Student: Which surface of the target does this minibinder cover? The target is a tetratricopeptide repeat protein from Gammaproteobacteria.

Its sequence is: VEIAHFYCVLALQAMGSDDLDRVMSLLKRADAADKQCARVSIMFGRIYMAQNDYAKAAESLQRVLSQDKELVSETLPMLQECYTHLPE

The 65-residue binder starts as: MSAKLLRHLLNNPDISPDARQEIVREAARSAGGVKPKSPEEYEAMSLDELRALGREYLREMEAQQ

A model of the two together, with the target as the first chain:
Amino acid sequence: VEIAHFYCVLALQAMGSDDLDRVMSLLKRADAADKQCARVSIMFGRIYMAQNDYAKAAESLQRVLSQDKELVSETLPMLQECYTHLPE
Amino acid sequence: MSAKLLRHLLNNPDISPDARQEIVREAARSAGGVKPKSPEEYEAMSLDELRALGREYLREMEAQQ
């Protein structure tokens, strides 16, 4: 948990410098450190949505629903947006 | 919440029981004409009961469209 949070902070800092490859690498490390960290899954979702990759965004955001119920209300609008762009 | 989204979520076996409660609660608000249950009522429901209620709300949403 604490290690995953550390990598998330570093990823946020890398987003400020616009280094997407570094952001993705740090998020992958955060995910490896704690598979249950919903904030990591949300960050993947936001990045994939910004890239218009709604399939990968939805995959990432659905993980939140197994990780942290407190983030469900934040996540559902994002998932709905993803699915408006995806086929049945 | 759209019916398409609810259908996908109801088919996802990995969603935690607590998250299902929140999803079904939100589905009730979207189903129209359905009064959402209290959090305590959802907490008392079994997983099977939550799934059945979610499918009922999905049917209501589909009937509206």

Tutor: It covers a mostly helical surface running from target Gln62 to Glu88, where Leu65, Val72, Leu76, Leu79 and Tyr83 offer hydrophobic contact. The binder meets it with its first two helices and their adjoining loops. All structures and binding effects here are computed rather than measured, so they may be mistaken. Each candidate is made from the template, the best design so far, and compared with it.

Student: What happens with Lys4Arg, Arg20Ala and Lys37Ala in the binder?

Tutor: Predicted binding is reduced. Binder Lys4 lies against target Tyr83 and Glu88 and hydrogen-bonds to the backbone of Tyr83, Leu86 and Pro87. Arginine keeps the charge, but its broad tip may fit those carbonyls less well. The other two positions have no lasting target contact. The candidate cannot be placed reliably, so its new contacts are unknown.

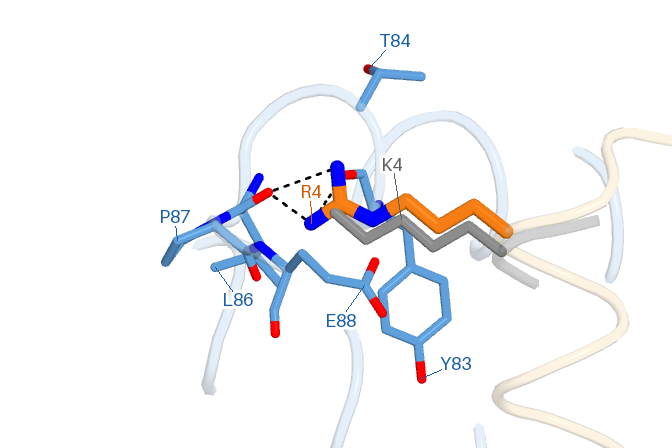
Binder edit Lys4Arg near target Tyr83, Leu86, Pro87 and Glu88, with the old side chain gray, the new one orange and target residues blue. Dashes in these pictures mark polar contacts in a single prediction; the text goes by what most predictions agree on, which may be fewer bonds.

Student: What about Leu9Arg, Asp14Asn and Asp18Glu?

Tutor: The modelled interaction gets much weaker, with no dependable pose. Binder Leu9 grazes target Leu65 and Leu76, Asp14 brushes Ser66, and Asp18 rests on Lys69. Two edits are conservative, so I suspect the arginine, which brings charge to a greasy patch.

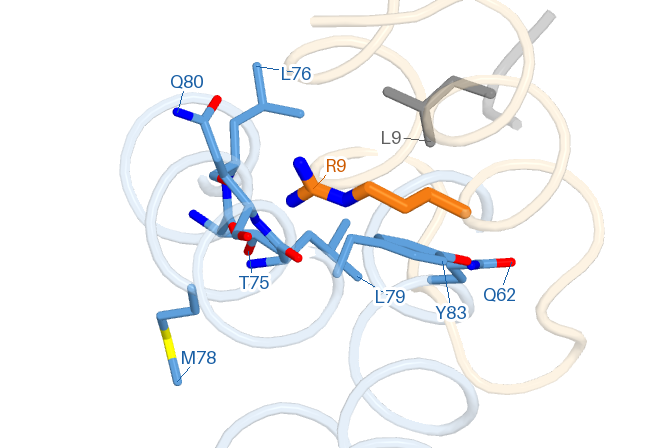
Leu9Arg, overlaid on the template's pose, near target Leu76, Leu79 and Tyr83.

Student: And Ser16Glu with Ile23Met?

Tutor: That pair is expected to hurt badly. Ser16, in the binder's loop, hydrogen-bonds to the backbone of target Leu65 through both its own backbone and its hydroxyl. Glutamate cannot donate the side-chain bond. Ile23 only skims Leu65, Val72 and Leu76, and without a trustworthy pose methionine's part is unclear.

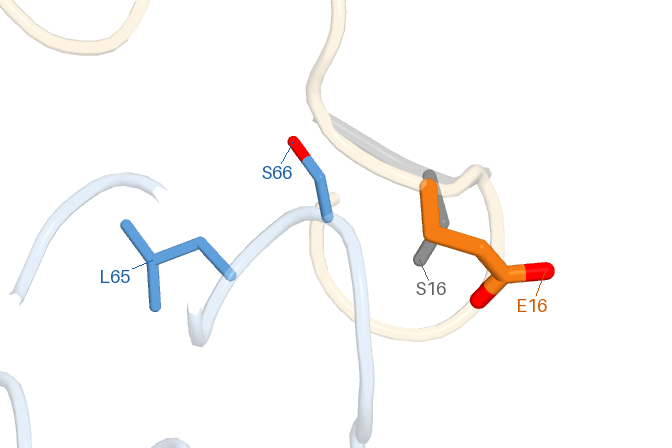
Ser16Glu beside target Leu65 and Ser66.

Student: How do Ser2Met and Asp18Pro fare?

Tutor: They are computed to be strongly unfavorable, and the binder's position becomes uncertain. Binder Ser2 bonds to target Gln80 through its backbone, which methionine could also do. Proline removes the acid beside target Lys69 and may distort the start of the second helix.

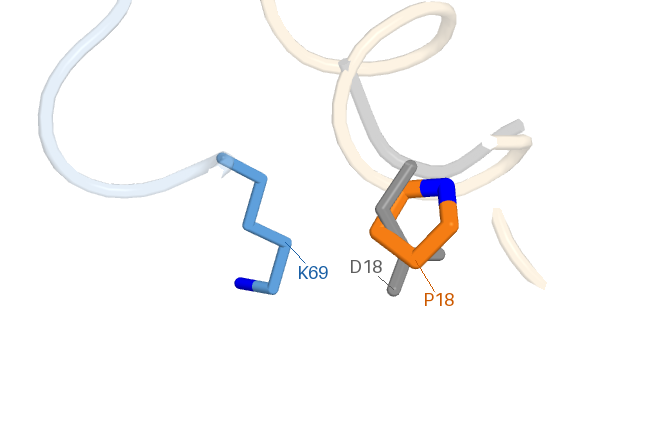
Asp18Pro beside target Lys69.

Student: What do Lys4Tyr, Ala19Val and Glu22Phe do?

Tutor: Predicted binding drops sharply, and no clear pose emerges. Tyrosine lacks the amine that binder Lys4 offers the target backbone. Ala19 sits on target Leu65 and Glu22 on Val72; hydrophobic replacements seem reasonable there, but their bulk may crowd the interface.

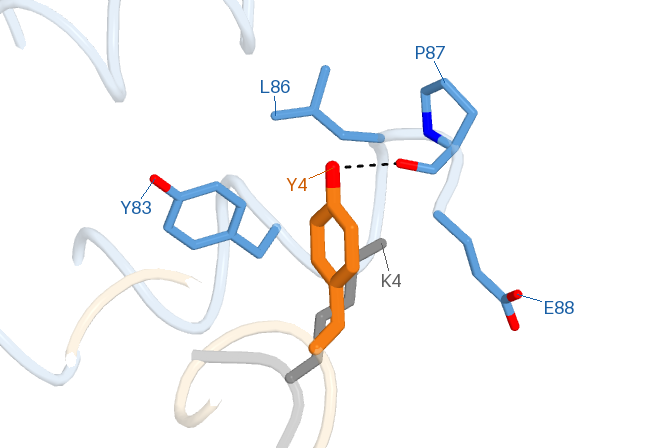
Lys4Tyr among target Tyr83, Leu86, Pro87 and Glu88.

Student: Suppose we take Ser2Leu with Ser16Ala?

Tutor: The modelled interaction gets weaker, and the placement is unreliable. Both backbones could still bond to the target, at Gln80 and Leu65 respectively, but alanine lacks the hydroxyl of binder Ser16. That loss is a plausible cause, though leucine may contribute.

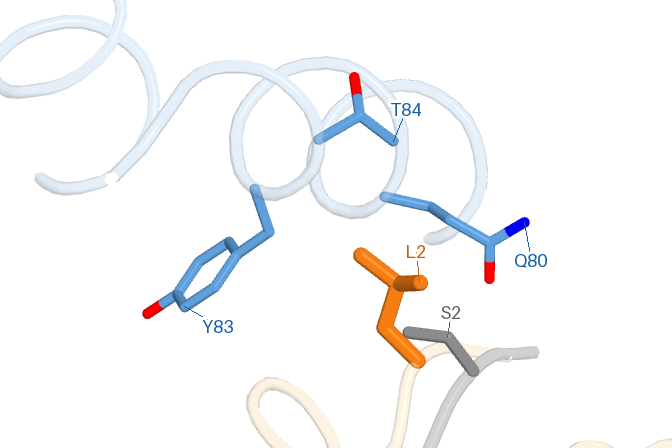
Ser2Leu near target Gln80, Tyr83 and Thr84.

Student: What of Asp18Tyr and Ala19Gly?

Tutor: These are expected to hurt a great deal. Tyrosine removes the negative charge near target Lys69, while glycine gives up the methyl touching Leu65 and tends to loosen helices. With no credible pose, either could be responsible.

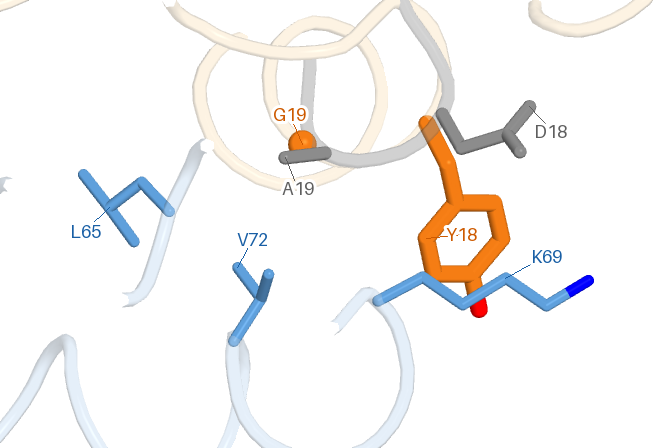
Ala19Gly and Asp18Tyr near target Leu65, Lys69 and Val72.

Student: And Lys4Glu, Leu5Tyr and Asp18Tyr together?

Tutor: Predicted binding is greatly reduced, with no settled arrangement. Glutamate reverses the binder's charge near target Glu88 and cannot donate bonds to carbonyls. Binder Leu5 nestles against Leu79, Gln80 and Tyr83, where tyrosine may be too large. The acid near Lys69 goes too.

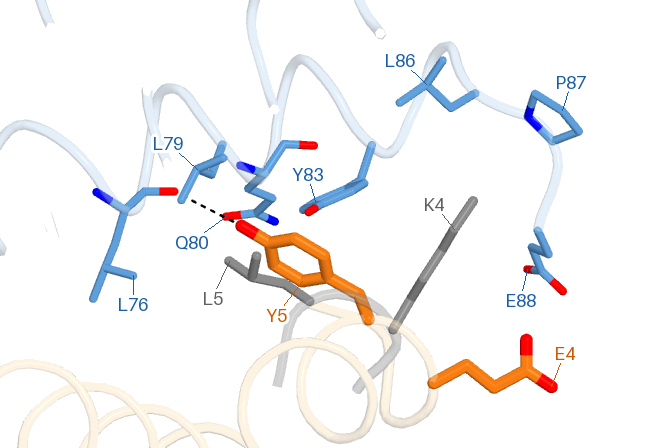
Leu5Tyr and Lys4Glu near target Leu79, Gln80, Tyr83 and Glu88.

Student: How about Leu9Lys, Glu22Gln and Glu26Asp?

Tutor: The combination is computed to be very unfavorable and yields no firm pose. Binder Glu22 and Glu26 lie on target Val72 and Leu76. Glutamine keeps the reach, whereas aspartate draws its charge closer to the helix. Lysine, like arginine earlier, puts charge by the target's leucines, a possible shared cause.

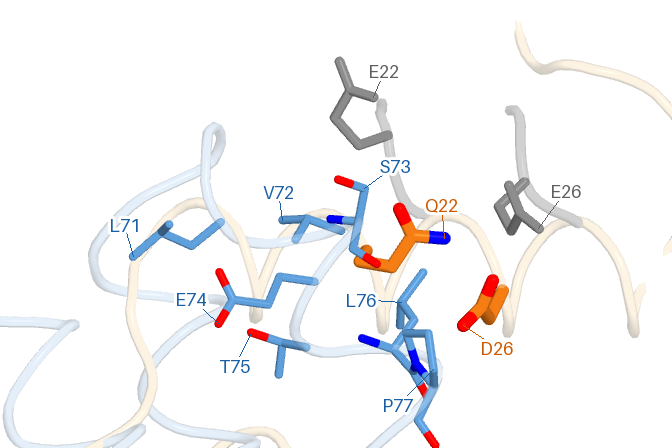
Glu22Gln and Glu26Asp, overlaid on the template's pose, near target Val72 and Leu76.

Student: What comes of Leu9Glu with Ser16Glu?

Tutor: Much weaker modelled binding, again without a reliable placement. Candidates with either charge at binder position 9 lose out, which suggests the neighboring target leucines prefer a hydrocarbon. But Ser16's hydroxyl is also gone, so this is no clean test. The starting design remains the template.

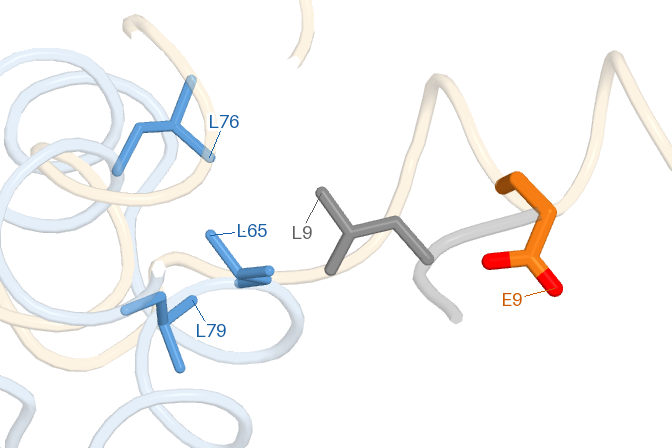
Leu9Glu, overlaid on the template's pose, near target Leu65, Leu76 and Leu79.

Student: What about Glu22Gln, Glu26Gln and Asp48Glu?

Tutor: Predicted binding is improved, and this becomes the template. Binder Gln22 still lies on target Val72 and adds a hydrogen bond to the backbone of Lys69, which an amide can donate and a carboxylate cannot. Gln26 now only brushes Leu76, Met1 loses its packing there, and position 48 stays off the interface. The new bond and less charge beside hydrophobic residues may explain the gain. Gln22 also appears in a losing candidate, so its companions matter.

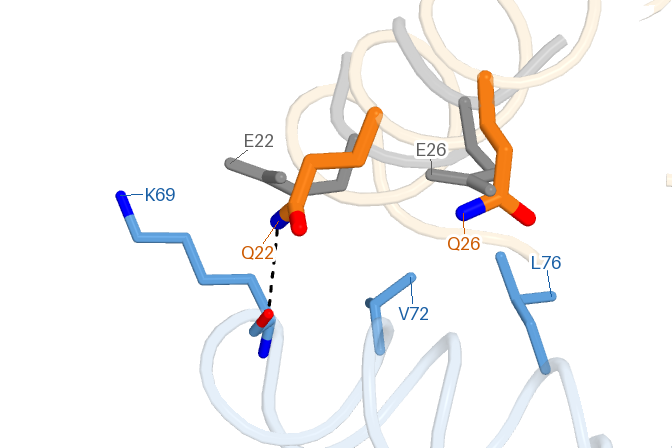
Glu22Gln and Glu26Gln near target Lys69, Val72 and Leu76.

Student: How do Met1Glu and Ala19Trp do on that template?

Tutor: They are expected to hurt severely, and the pose is left in doubt. Binder Met1 has only glancing contact with target Leu76 and Gln80. Ala19 sits directly against Leu65, where a tryptophan probably lacks room.

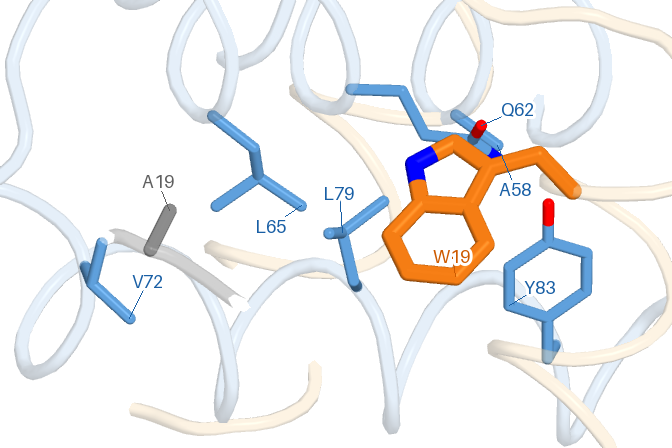
Ala19Trp, overlaid on the template's pose, near target Leu65, Val72 and Leu79.

Student: And His8Leu with Ile15Tyr?

Tutor: The modelled interaction weakens greatly. Binder His8 leans on target Tyr83, and Ile15 on Leu65. Leucine gives up a flat ring, while tyrosine puts a large one in place of a compact branched chain. Either might spoil the fit, but no pose is sure enough to tell.

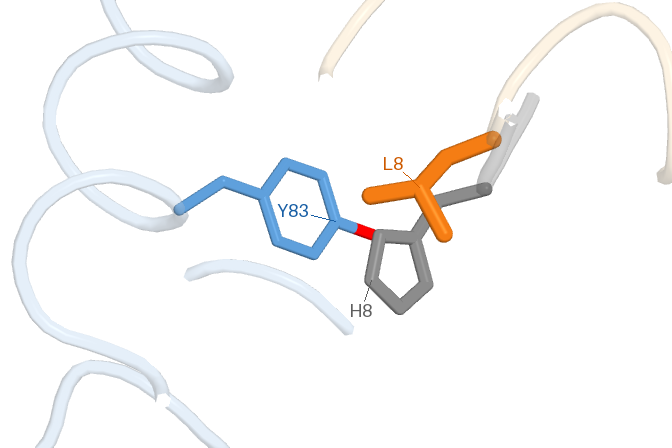
His8Leu beside target Tyr83.

Student: What do Arg20Leu and Leu47Ile change?

Tutor: They are expected to help, and both join the template. Neither position holds a target contact before or after. Elsewhere, binder Leu9 now packs against target Leu76, and Asn12 against Gln62. The edits may shift how the binder's helices settle, but the contacts offer no direct explanation.

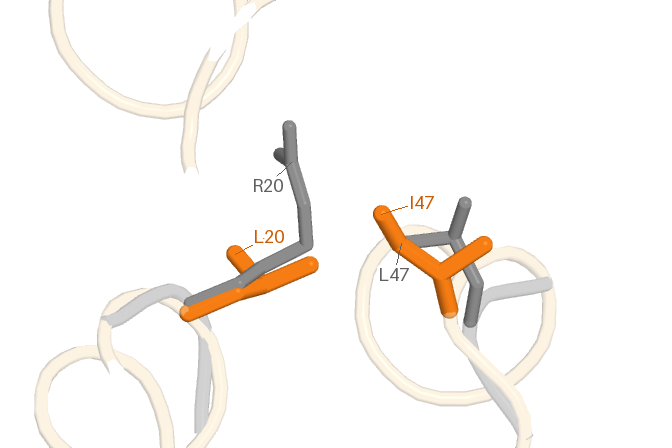
Arg20Leu and Leu47Ile, with no target residue close enough to be drawn.

Student: What about Pro17Leu with Asp18Glu?

Tutor: The pair is computed to be favorable and is carried forward. Binder position 17 stays clear of the target. Glu18 still rests on target Lys69, but loses the salt bridge that Asp18 makes in the template, so the contacts do not explain the gain. Both new residues generally suit helices, which might matter. Asp18Glu also features in an earlier losing candidate and cannot take the credit alone.

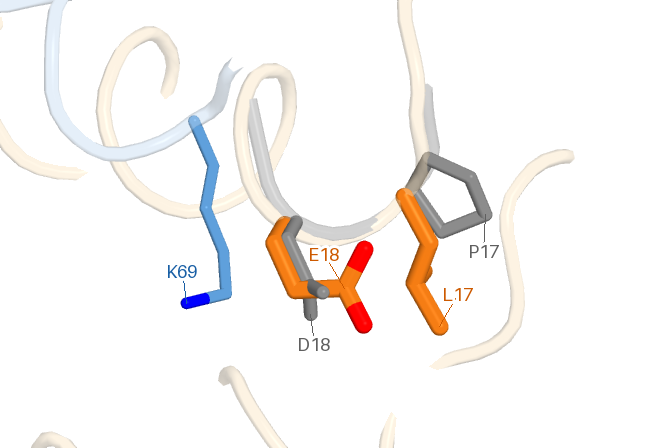
Asp18Glu and Pro17Leu near target Lys69.

Student: How do Leu5Phe and Asn12Asp fare?

Tutor: Predicted binding falls steeply, and the binder has no assured position. Phenylalanine, like tyrosine before, may be too bulky against target Leu79, Gln80 and Tyr83. Binder Asn12 touches and hydrogen-bonds to Gln62; aspartate adds charge there and can no longer donate a bond.

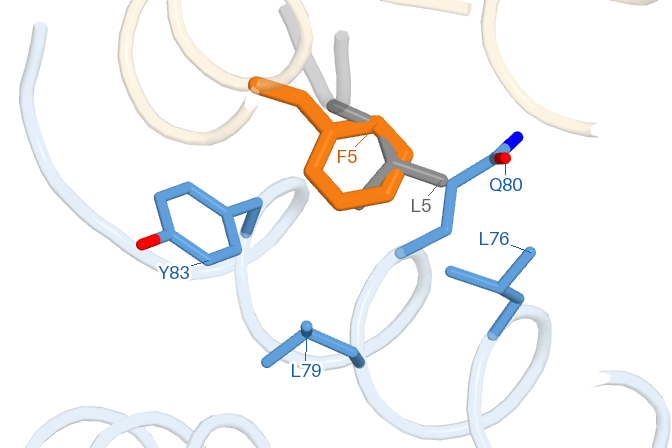
Leu5Phe among target Leu76, Leu79, Gln80 and Tyr83.

Student: And Leu9Asn, Asp14Ser and Ala19Val?

Tutor: They are computed to be highly unfavorable. Binder Asn9 trades packing on target Leu76 for a hydrogen bond to Gln62, Ser14 loses a faint contact with Ser66, and Val19 touches Lys69 and Val72 instead of Leu65. Binder His8 gains contact with Gln62, and Glu18 a salt bridge to Lys69. However, Ser2 loses its bond to Gln80, and Lys4 swaps the backbones of Tyr83 and Leu86 for that of Pro87. The binder seems to shift, with new polar contacts failing to repay the losses.

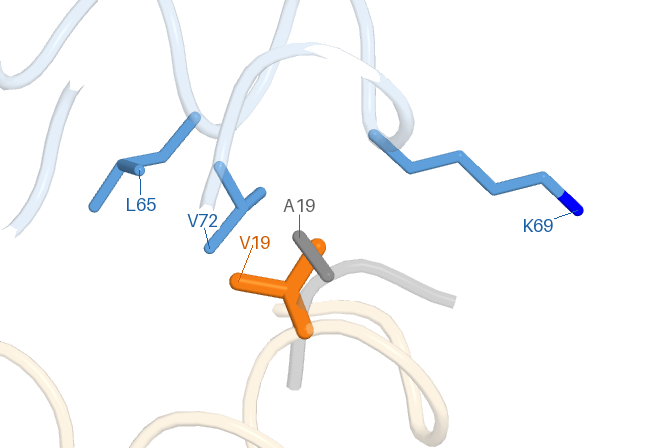
Ala19Val near target Leu65, Lys69 and Val72.

Student: What happens with Leu5Ala and Glu18Gln?

Tutor: The modelled interaction gets far weaker. Binder Ala5 keeps target Tyr83 but no longer reaches Leu79 or Gln80, and Ser2's bond to Gln80 disappears. Gln18 stays against Lys69, though uncharged. New contacts from binder Leu9 to Tyr83, Ala19 to Val72 and Gln26 to Gln80 apparently do not compensate. Leucine seems to fill a space that alanine underfills and aromatics may overfill.

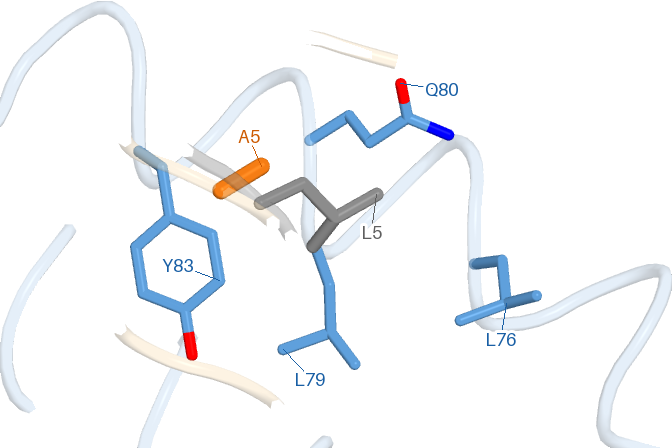
Leu5Ala among target Leu76, Leu79, Gln80 and Tyr83.

Student: Which design comes out best overall?

Tutor: The template carrying Pro17Leu, Asp18Glu, Arg20Leu, Glu22Gln, Glu26Gln, Leu47Ile and Asp48Glu. Its predicted binding is much improved over the start, and its interface is modelled with confidence.

Its sequence is: MSAKLLRHLLNNPDISLEALQQIVRQAARSAGGVKPKSPEEYEAMSIEELRALGREYLREMEAQQ

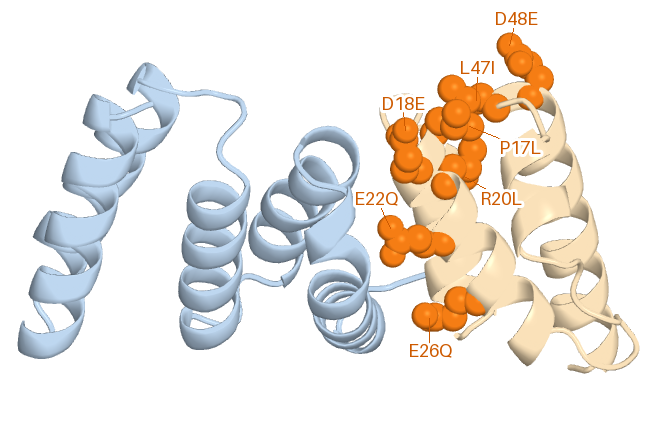
The whole final complex, with the target pale blue, the binder pale orange and side chains that differ from the start as orange spheres.

Student: So what does this target want from a binder?

Tutor: The predictions favor well-sized hydrophobic side chains on its nonpolar surface: binder Leu5 against target Leu79 and Tyr83, Leu9 and Ile23 against Leu76, and Ile15 and the small Ala19 against Leu65. The ring of His8 adds contact with Tyr83.

Around these, they favor hydrogen-bond donors facing the target's backbone: binder Lys4 to Tyr83 and Leu86, Ser16 to Leu65, and Gln22 to Lys69. Binder Asn12 bonds to target Gln62 and the Ser2 backbone to Gln80, while Arg7 forms a salt bridge with Glu88. An acid at binder position 18 sits by Lys69, and neutral glutamine suits position 26 in this combination.

They disfavor charged or polar residues at binder position 9, resizing Leu5 or Ala19, and replacing Lys4 or Ser16. Since every candidate combines edits, these are patterns across candidates rather than isolated effects.